# Antibody Fv substitutions at the interface with a Paenibacillus transglycosylase SLT domain-containing protein

The target was a transglycosylase SLT domain-containing protein from Paenibacillus.

Target sequence, possibly one domain of the protein: MLGKLKSPGDAGAYTNYYKTTKAAKANPKNYAVASAAIASALKNSGKPAEWQKPLEELVARESSYNPNAKNPKSSASGLFQFLDGTRANYGGRKVDWNDPYQQAVNGIQYVVDRYGDPYKALKFWDKNKWY

Starting Fv, numbered sequentially along each chain: VH: QVQLQQPGTELVNPGASLKMSCKTSGYTFTVYRMHWVKQTPGQGLEWIGAIDPFTGFASYSQKFKGKATLTTDTSSSTAYMQLSSLTSEDSAVYYCARFVASAFDYWGQGTSVTVSS VL: QIVLTQSPSSLAVSVGEKVTLSCKSSQSLTEKKHGLQLLAWYQQKSGRSPKLLLHWASTRASGVPDRFTGSGSGTDFTLTISSVKAEDLAVYYCQQTLERPFTFGGGTKLEIK

A model of the two together, with the target as the first chain:
């Protein structure tokens, strides 16, 4: 157990979902697009389907499901609010950063790379008010 | 229990190729990328490259392009590294390591490769 | 590529002593969007594979004793062992995972008197 990070099987422990319902009600069309993009990205990248719910919460917190979201004070944009440097590290100009699906594929991989899974990303956010 | 199992030793001739395995258990193989690391007394730990086990897409450090080839077999949850055109400079311990949360959280036992005439 | 310099290269201490190991990076390891410090620490005992101690500079991996603490940010990082035990005999490596190629420090060999 020394050196072990939690596996995806620990998914059921996280319960602090507070933004998904509010953001989905505020913009149902954006929610439908983002939810479909996340589902497709999980399937096509071999990630657990149960990551859908925590990823929807992350995206709700980051962009309220708006794939065209832009932060007025930084280069952060899209569903996962990637900075210019992050986009460069995740495919750069070979990715269509206007496409919600491609945003989701790269956003999910970023979450895996930095946090291990989206539950850990949410737990980090809860402690630090950001992820 | 997460395990990455590698063969312990390989003795090979110069000029040959060697394909070594990293058999995984205890987690869903396709979820995390597998990385490979070379260890020598003189050069320490060196990153070789990584492979996405779901897509098969591999990337390499510049030093190991043309030397190492990374593949996977999802049906057996096994990652492979092939080293080509072996020389004495390839004698080392080679590790597979799982990349999670910006670190290598599990490592194989290492395969000790000795290239001899 | 990012160079990590560890110091000292080796040291010997008695059981119960406090040990501080240094890792210095040729450039900042701070991930810009989220402020994560993308430095990991590993313990490697003779004849064994490395084991993860810390990631994000200061976060202990599961099962790692609380006598191992990490600190630092940007370019200067420290691993502290508050009260060394005989089982801590190992080489300790730092690693950056900010950008590829991922790189390791040269290691610090800790010996027990």
């Amino acid at each position: 157990m020394l050196g072990k990070l939690k596996s995806p099987g620990d998914a059921g422990a996280y319960t602090n979902y507070y933004k998904t319902t509010k953001a989905a009600k505020a913009n149902p069309k954006n929610y439908a697009v983002a939810s479909a993009a996340i589902a497709s990205a999980l399937k096509n990248s071999g990630k657990p389907a149960e990551w859908q719910k925590p990823l929807e919460e992350l995206v709700a917190r980051e962009s309220s499901y708006n794939p065209n979201a832009k932060n007025p004070k930084s280069s952060a944009s899209g569903l996962f609010q990637f900075l210019d440097g992050t986009r460069a590290n995740y495919g750069g100009r070979k990715v269509d950063w206007n496409d919600p699906y491609q945003q989701a594929v790269n956003g999910i991989q970023y979450v895996v790379d930095r946090y291990g899974d989206p539950y850990k990303a949410l737990k980090f956010w809860d402690k630090n008010k950001w992820y | 229990q997460v395990q990455l199992q590698q063969p312990g030793t390989e003795l090979v001739n110069p000029g040959a190729s060697l394909k070594m395995s990293c058999k995984t258990s205890g987690y869903t193989f396709t979820v995390y990328r597998m990385h490979w690391v070379k260890q020598t007394p003189g050069q320490g730990l060196e990153w070789i490259g990584a492979i996405d086990p779901f897509t098969g897409f591999a990337s390499y450090s510049q030093k190991f392009k043309g030397k190492a080839t990374l593949t996977t077999d999802t049906s057996s949850s096994t990652a492979y590294m092939q080293l080509s055109s072996l020389t004495s400079e390839d004698s080392a311990v080679y590790y597979c390591a799982r990349f999670v949360a910006s670190a290598f959280d599990y490592w194989g036992q290492g395969t000790s490769v000795t290239v001899s005439s | 590529q990012i160079v990590l310099t560890q110091s000292p290269s080796s040291l010997a201490v008695s059981v119960g002593e406090k040990v501080t190991l240094s890792c210095k990076s040729s450039q900042s390891l701070t991930e810009k969007k989220h402020g994560l410090q993308l430095l990991a620490w590993y313990q490697q005992k003779s004849g064994r594979s490395p084991k993860l101690l810390l990631h994000w500079a200061s976060t202990r991996a599961s099962g790692v004793p609380d006598r191992f603490t990490g600190s630092g940010s940007g370019t200067d990082f420290t691993l502290t062992i508050s009260s060394v035990k005989a089982e801590d005999l190992a080489v300790y490596y730092c690693q950056q995972t900010l950008e590829r190629p991922f790189t390791f420090g040269g290691g610090t060999k800790l010996e027990i008197k």

All structures and changes in binding described here were computed by a model rather than measured.

## CDR-L1 and the edges of the interface

Variant 1 combined L:p.Leu38Tyr with L:p.Thr97Val and scored far below the starting design (H: and L: mark the binder's heavy and light chains; target residues have no prefix). In CDR-L1, L:Leu38 had rested against Arg114, which the tyrosine only grazed, while position 97 in CDR-L3 lost its slight contact with the same arginine. The hydrogen bonds from L:Glu31 and L:His34 to Tyr110 also disappeared, suggesting that the larger ring may have disturbed CDR-L1. Neither substitution was kept.

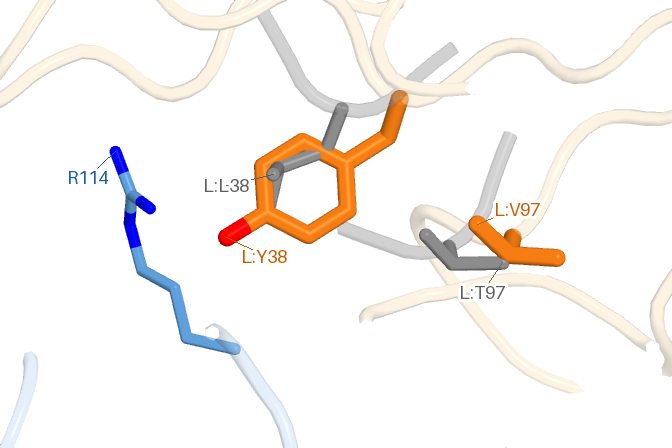
L:p.Leu38Tyr and L:p.Thr97Val beside Arg114, with old side chains in gray, new ones in orange and target residues in blue. Only one of the repeated predictions is pictured each time, with dashes for its possible hydrogen bonds; the text follows the consensus of the predictions, so the two can differ.

In variant 2, H:p.Thr30Asp and L:p.His55Asp were predicted to destabilize the complex severely. H:Thr30 in CDR-H1 had formed a hydrogen bond to the Gly46 backbone, and the framework residue L:His55 had lain against Leu5. Carboxylates may suit these surroundings poorly, but the variant could not be placed reliably on the target, so no new contacts supported that explanation.

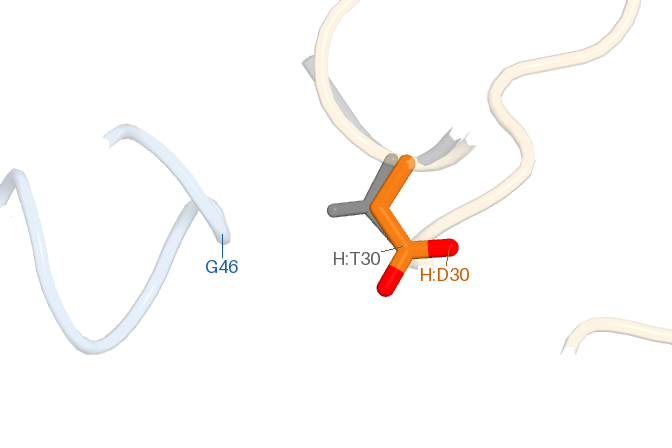
H:p.Thr30Asp beside target Gly46.

With H:p.Asp105Asn and L:p.His34Phe, in variant 3, the modelled interaction became much stronger. L:His34 in CDR-L1 had touched Tyr110 and hydrogen-bonded to it. In a shifted pose, the phenylalanine settled against Tyr115, Phe124, Trp125, Asn128 and Lys129, and its backbone bonded to Asn128. In CDR-H3, position 105 exchanged packing against Leu5 for a glancing contact with Gly3. Elsewhere, H:Thr30 moved its hydrogen bond from the Gly46 backbone to that of Ser45, and H:Arg33 reached the Asn89 backbone.

A nonpolar ring among the target's aromatic side chains offered a plausible reason for the gain, although neither substitution was tested alone. Both were carried forward in the best design so far.

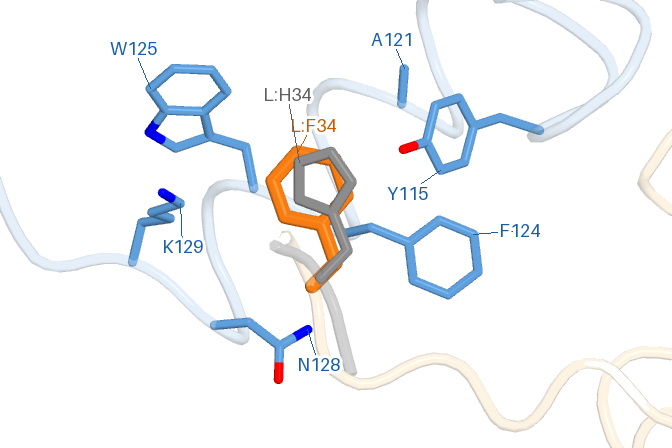
L:p.His34Phe among target Tyr115, Ala121, Phe124, Trp125, Asn128 and Lys129, with the old binder superposed on the new pose.

## CDR-H2, CDR-H3 and the light-chain loops

Variant 4 introduced H:p.Phe57Ile and H:p.Tyr106Arg, and the predicted effect relative to variant 3 was strongly negative. The H:Phe57 ring in CDR-H2 had covered Asn89, Tyr90, Gly91 and Lys94, whereas isoleucine made no lasting contact. Position 106 in CDR-H3 gave up only marginal contacts with Met1 and Leu2. The binder shifted, and the loss at position 57 suggested that hydrophobicity alone could not replace a broad, flat ring.

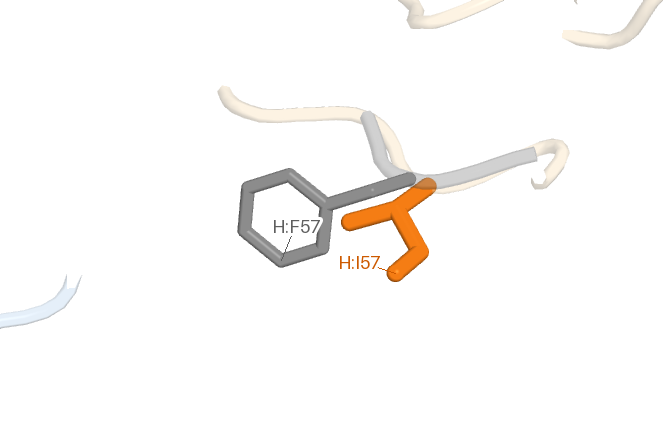
H:p.Phe57Ile with the old binder superposed on the new pose and no target residue near enough to draw.

The pair in variant 5, L:p.Lys33Gln and L:p.Trp56Ile, was expected to reduce affinity sharply. L:Lys33 in CDR-L1 had formed a salt bridge with Glu62 and leaned on Trp125. L:Trp56 in CDR-L2 had hydrogen-bonded to the Arg114 backbone while lying against Tyr115, Lys120 and Phe124. After the binder moved, glutamine bonded to Thr86 and the backbones of Gln81 and Leu83, but isoleucine found no stable partner. The new polar contacts apparently did not compensate for the missing charge pair and indole ring.

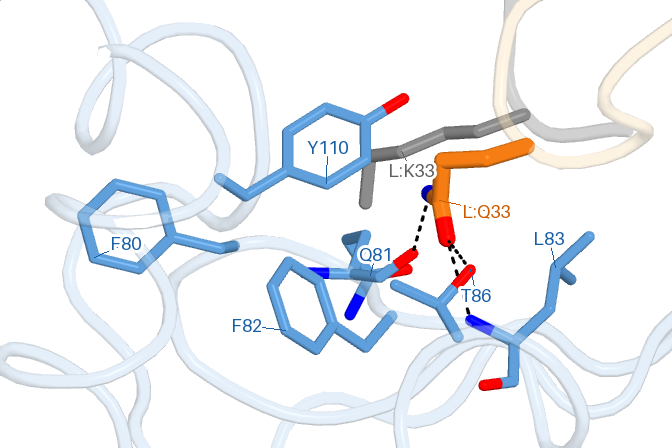
L:p.Lys33Gln near target Gln81, Phe82, Leu83, Thr86 and Tyr110, with the old binder superposed on the new pose.

Variant 6, carrying H:p.Val100Phe and H:p.Ala101Ile in CDR-H3, scored far below the best design so far. H:Val100 had only brushed the target, while H:Ala101 had made main-chain hydrogen bonds with the backbone of Val112 and Asp113. In the altered pose, phenylalanine met Gly116 and isoleucine met Lys120, but those bonds were gone. The added bulk probably kept the loop from seating closely on the target helix.

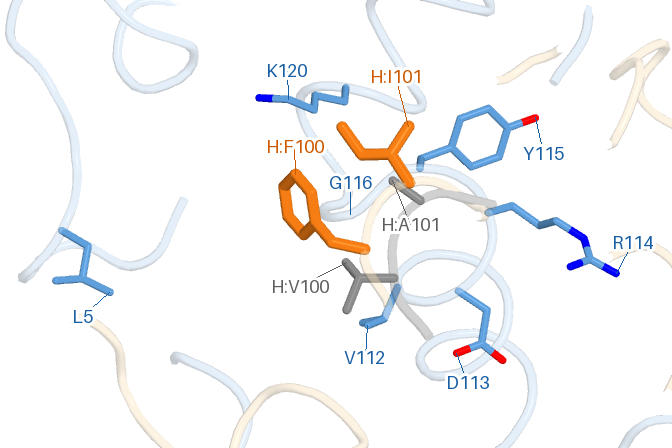
H:p.Val100Phe and H:p.Ala101Ile with target Leu5, Val112 to Gly116, and Lys120.

H:p.Phe57Ser and L:p.Ser62Arg made the modelled interaction much weaker in variant 7. Serine kept none of the contacts that H:Phe57 had made around Tyr90, and arginine in CDR-L2 lost the hydrogen bond from L:Ser62 to the Met1 backbone. As in variant 4, the pose changed and H:Arg33 lost its bond to Asn89, consistent with the ring helping to position the heavy chain.

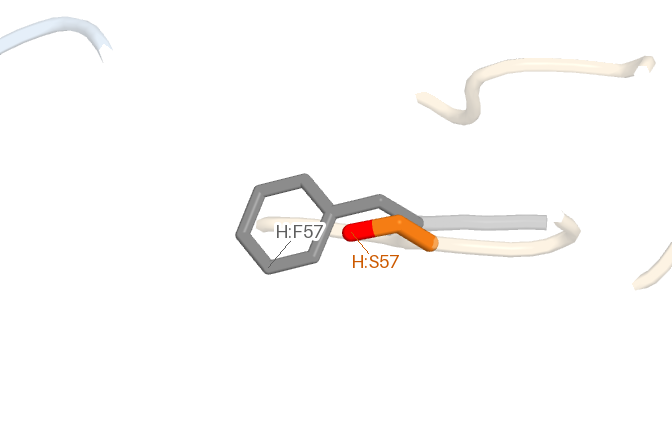
H:p.Phe57Ser with the old binder overlaid on the new pose and no target residue within drawing range.

Variant 8 paired H:p.Phe57Gln with H:p.Ser102Ile and was predicted to destabilize the complex greatly. In CDR-H3, isoleucine preserved the main-chain bond to Asp113 and added packing against Asp113 and Arg114, but lacked the serine's hydrogen bond to the Arg114 backbone. Glutamine did not engage the patch around Tyr90, and the binder moved again. Nonpolar, small and polar replacements for H:Phe57 had thus all accompanied large losses, although always alongside another substitution.

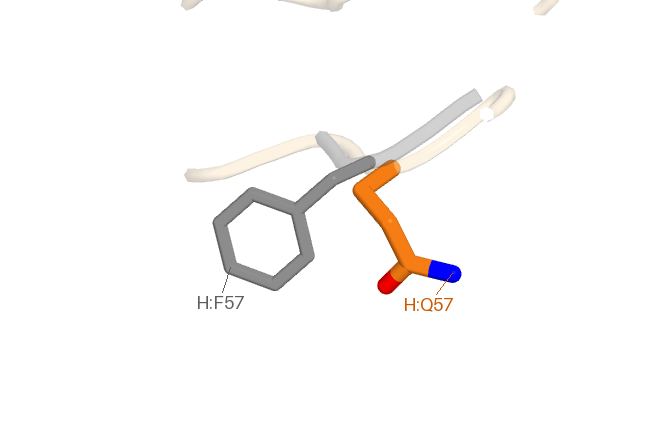
H:p.Phe57Gln with the old binder overlaid on the new pose and no target residue close enough to show.

For variant 9, L:p.Ser62Arg with L:p.Leu98Tyr, the predicted effect was about neutral. The bond to Met1 was lost again, and tyrosine in CDR-L3 skimmed Arg114 much as leucine had. The Met1 bond therefore seemed dispensable, making the removal of H:Phe57 the likelier cause of the loss in variant 7. Variant 3 remained the best design so far.

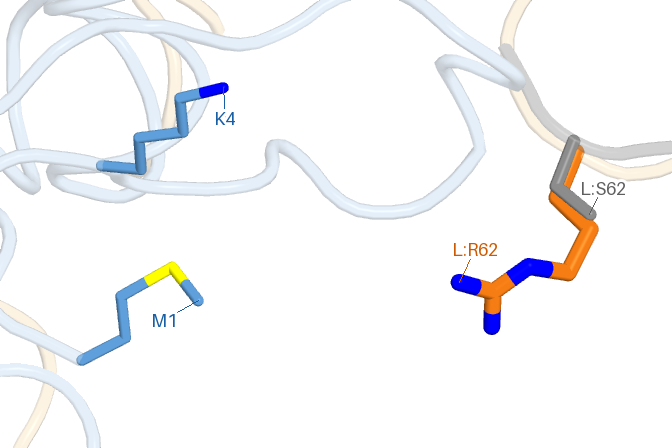
L:p.Ser62Arg near target Met1 and Lys4.

Variant 10 carried H:p.Phe99Tyr and H:p.Val100Ala and was expected to enhance affinity. Within CDR-H3, tyrosine lay against Asp113 as phenylalanine had, and alanine retained the valine's light contacts with Val112 and Asp113, though not Gly116. These similar contacts did not explain the gain. A smaller residue at position 100 may have eased the loop's fit, which would agree with variant 6. Both substitutions joined the best design so far.

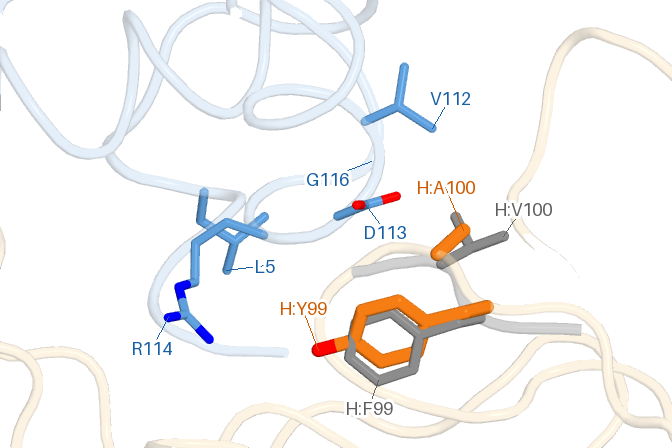
H:p.Phe99Tyr and H:p.Val100Ala with target Leu5, Val112, Asp113, Arg114 and Gly116.

## The surfaces around target Lys47 and Arg114

Variant 11, with H:p.Phe54Glu and L:p.Leu38Trp, scored below variant 10. H:Phe54 in CDR-H2 had spanned Asn44, Ser45 and Val105, whereas glutamate retained only Ser45. Tryptophan maintained the leucine's contact with Arg114, and H:Tyr99 gained a hydrogen bond to that residue, but L:Glu31 separated from Tyr115. Reduced nonpolar packing in CDR-H2, crowding in CDR-L1 or both could have been responsible.

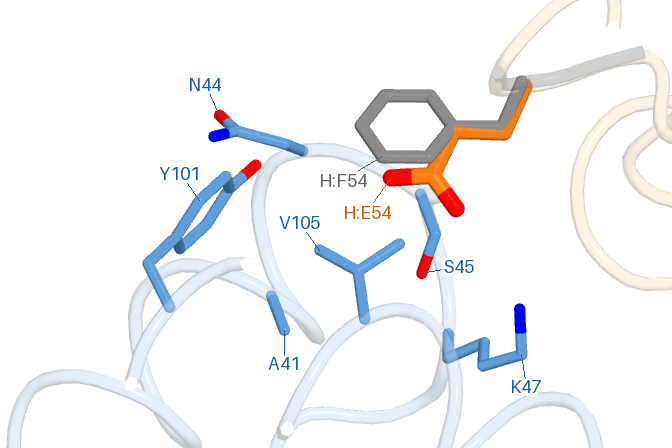
H:p.Phe54Glu among target Ala41, Asn44, Ser45, Lys47, Tyr101 and Val105.

In variant 12, H:p.Val31Pro and L:p.Phe34Asp weakened the modelled interaction. Proline in CDR-H1 touched Lys47 and Pro48 but lost the hydrogen bonds from the H:Val31 backbone to Lys47 and Gln109. Aspartate replaced the packing of L:Phe34 against Tyr115, Phe124 and Trp125 with hydrogen bonds to Tyr110 and Tyr115, and L:Glu31 lost its hold on Tyr115. Together with the original histidine, this suggested that position 34 was better used for aromatic packing than for polar bonding.

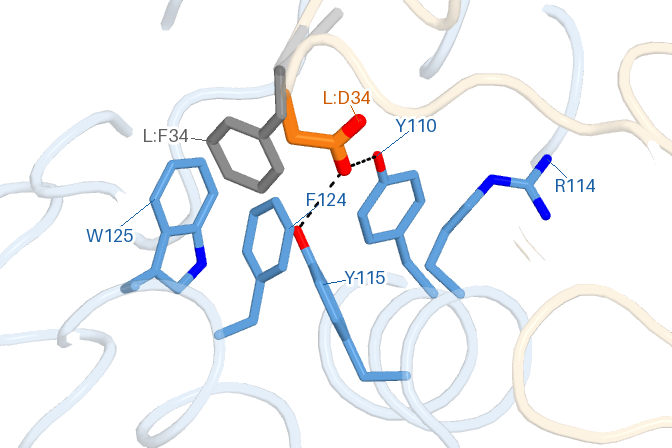
L:p.Phe34Asp near target Tyr110, Arg114, Tyr115, Phe124 and Trp125, with the old binder superposed on the new pose.

H:p.Val31Ala and L:p.Lys33Arg, in variant 13, left predicted affinity essentially unchanged and were not kept. Arginine conserved the salt bridge with Glu62 but not the lysine's contact with Trp125, suggesting that charge mattered more than shape there. Alanine made only faint contacts where valine had bonded to Lys47 and Gln109. H:Arg33 lost a salt bridge with Asp113, perhaps offset by new contacts of H:Thr28 with Gly46 and H:Phe57 with Lys94.

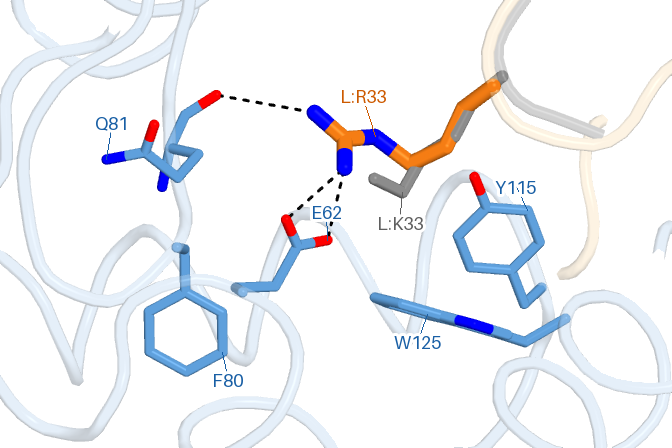
L:p.Lys33Arg with target Glu62, Phe80, Gln81, Tyr115 and Trp125.

Variant 14 combined H:p.Arg33Tyr and H:p.Phe54Trp, with a strongly negative predicted effect. From CDR-H1, H:Arg33 had bonded to the Asn89 backbone, lain along Tyr90 and Gln109, and paired with Asp113; tyrosine kept only the Gln109 contact. Tryptophan added a hydrogen bond to the Asn44 backbone but touched Gly46 in place of Val105. The pose shifted, and H:Phe57 left Asn89 and Tyr90. Because variant 13 had tolerated losing the salt bridge, the arginine's other contacts or the larger ring at position 54 seemed likelier explanations.

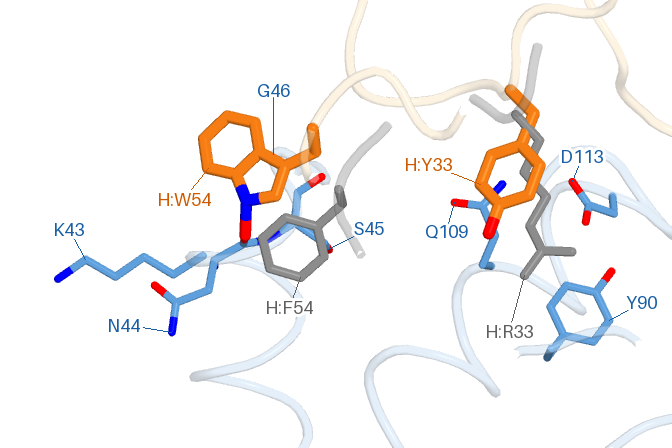
H:p.Arg33Tyr and H:p.Phe54Trp with target Lys43 to Gly46, Tyr90, Gln109 and Asp113.

With L:p.Arg60Trp and L:p.Thr97Leu, variant 15 scored about level with the best design so far and was not adopted. L:Arg60 in CDR-L2 had no persistent partner, and tryptophan scarcely reached Met1. Position 97 lost its backbone hydrogen bond to Arg114, and H:Arg33 its salt bridge, while H:Phe57 gained Lys94. Neither lost interaction appeared essential.

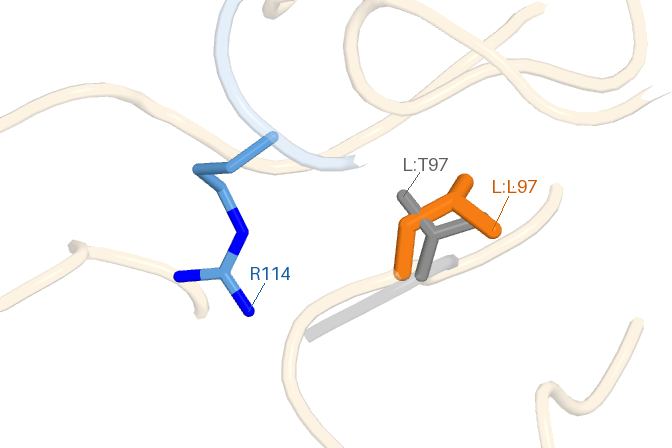
L:p.Thr97Leu beside target Arg114.

Variant 16 introduced H:p.Val31Trp and L:p.Trp56Met and was expected to reduce affinity greatly. The new heavy-chain tryptophan extended the valine's packing from Lys47 to Leu5 and Pro48 and bonded to the Gly46 backbone. Methionine, however, only grazed Arg114 and Tyr115, reproducing neither the hydrogen bond nor the broad packing of L:Trp56. Contacts of L:Glu31 with Tyr115 and H:Phe57 with Asn89 also lapsed. As in variant 5, the light-chain indole appeared hard to replace, although its effect was not isolated.

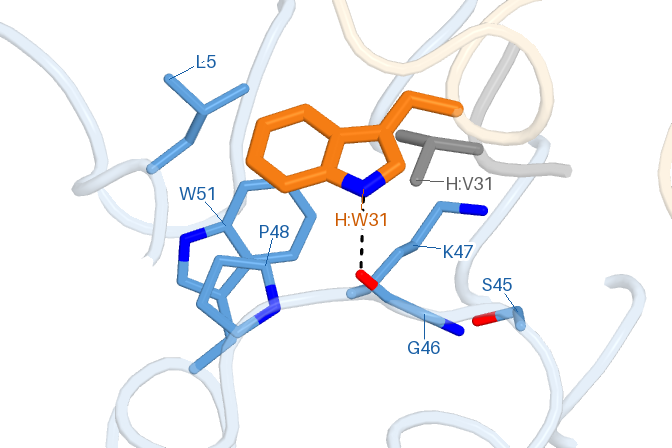
H:p.Val31Trp among target Leu5, Ser45, Gly46, Lys47, Pro48 and Trp51.

In variant 17, L:p.Arg60Leu and L:p.Thr97Ser made the modelled interaction neither appreciably stronger nor weaker, and were not retained. Position 60 still had no consistent target contact. Serine stayed near Arg114 without the threonine's backbone hydrogen bond, and H:Phe57 again picked up Lys94. Both substituted positions appeared permissive, in agreement with variant 15.

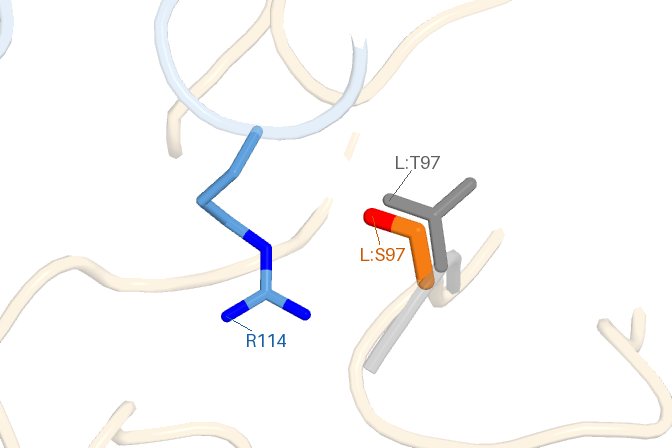
L:p.Thr97Ser beside target Arg114.

## The interface as a whole

Variant 10 was the best design overall, scoring far above the start with a confidently predicted interface. It carried H:p.Phe99Tyr, H:p.Val100Ala, H:p.Asp105Asn and L:p.His34Phe.

Final sequence: VH: QVQLQQPGTELVNPGASLKMSCKTSGYTFTVYRMHWVKQTPGQGLEWIGAIDPFTGFASYSQKFKGKATLTTDTSSSTAYMQLSSLTSEDSAVYYCARYAASAFNYWGQGTSVTVSS VL: QIVLTQSPSSLAVSVGEKVTLSCKSSQSLTEKKFGLQLLAWYQQKSGRSPKLLLHWASTRASGVPDRFTGSGSGTDFTLTISSVKAEDLAVYYCQQTLERPFTFGGGTKLEIK

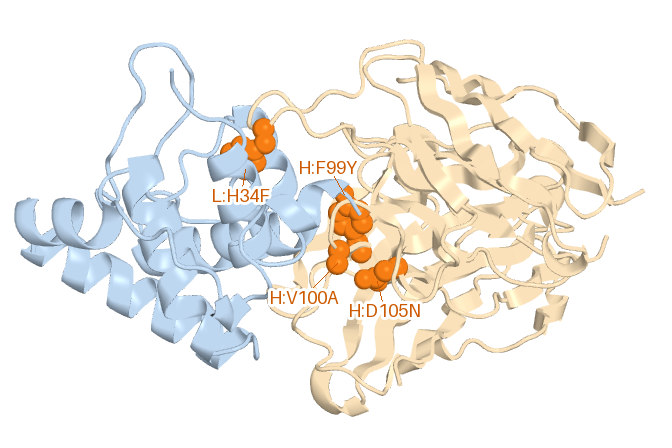
The final complex, with the target in pale blue, the binder in pale orange and side chains that differ from the start as orange spheres.

Because substitutions came in pairs, preferences at single positions remained inferences. On the light chain, the predictions favored aromatic residues against the target's Tyr115, Phe124 and Trp125 surface, namely L:Phe34 and L:Trp56, the latter also bonding to the Arg114 backbone. They also favored a positive charge, L:Lys33 or arginine, opposite Glu62, and L:Leu38 over a large ring beside Arg114.

On the heavy chain, the predictions favored H:Phe57 and H:Arg33 against Asn89 and Tyr90, and H:Phe54 across Asn44, Ser45 and Val105. In CDR-H3 they favored H:Tyr99 followed by the small residues H:Ala100, H:Ala101 and H:Ser102, a stretch that hydrogen-bonded to the target backbone from Val112 to Arg114.

Light-chain positions 60, 62 and 98 tolerated change without predicted benefit, as did leucine or serine at L:Thr97 and alanine at H:Val31. The changes to avoid, according to the predictions, were removing the aromatic anchors, crowding CDR-H3, and placing acidic side chains on uncharged parts of the target, even when new hydrogen bonds formed in exchange.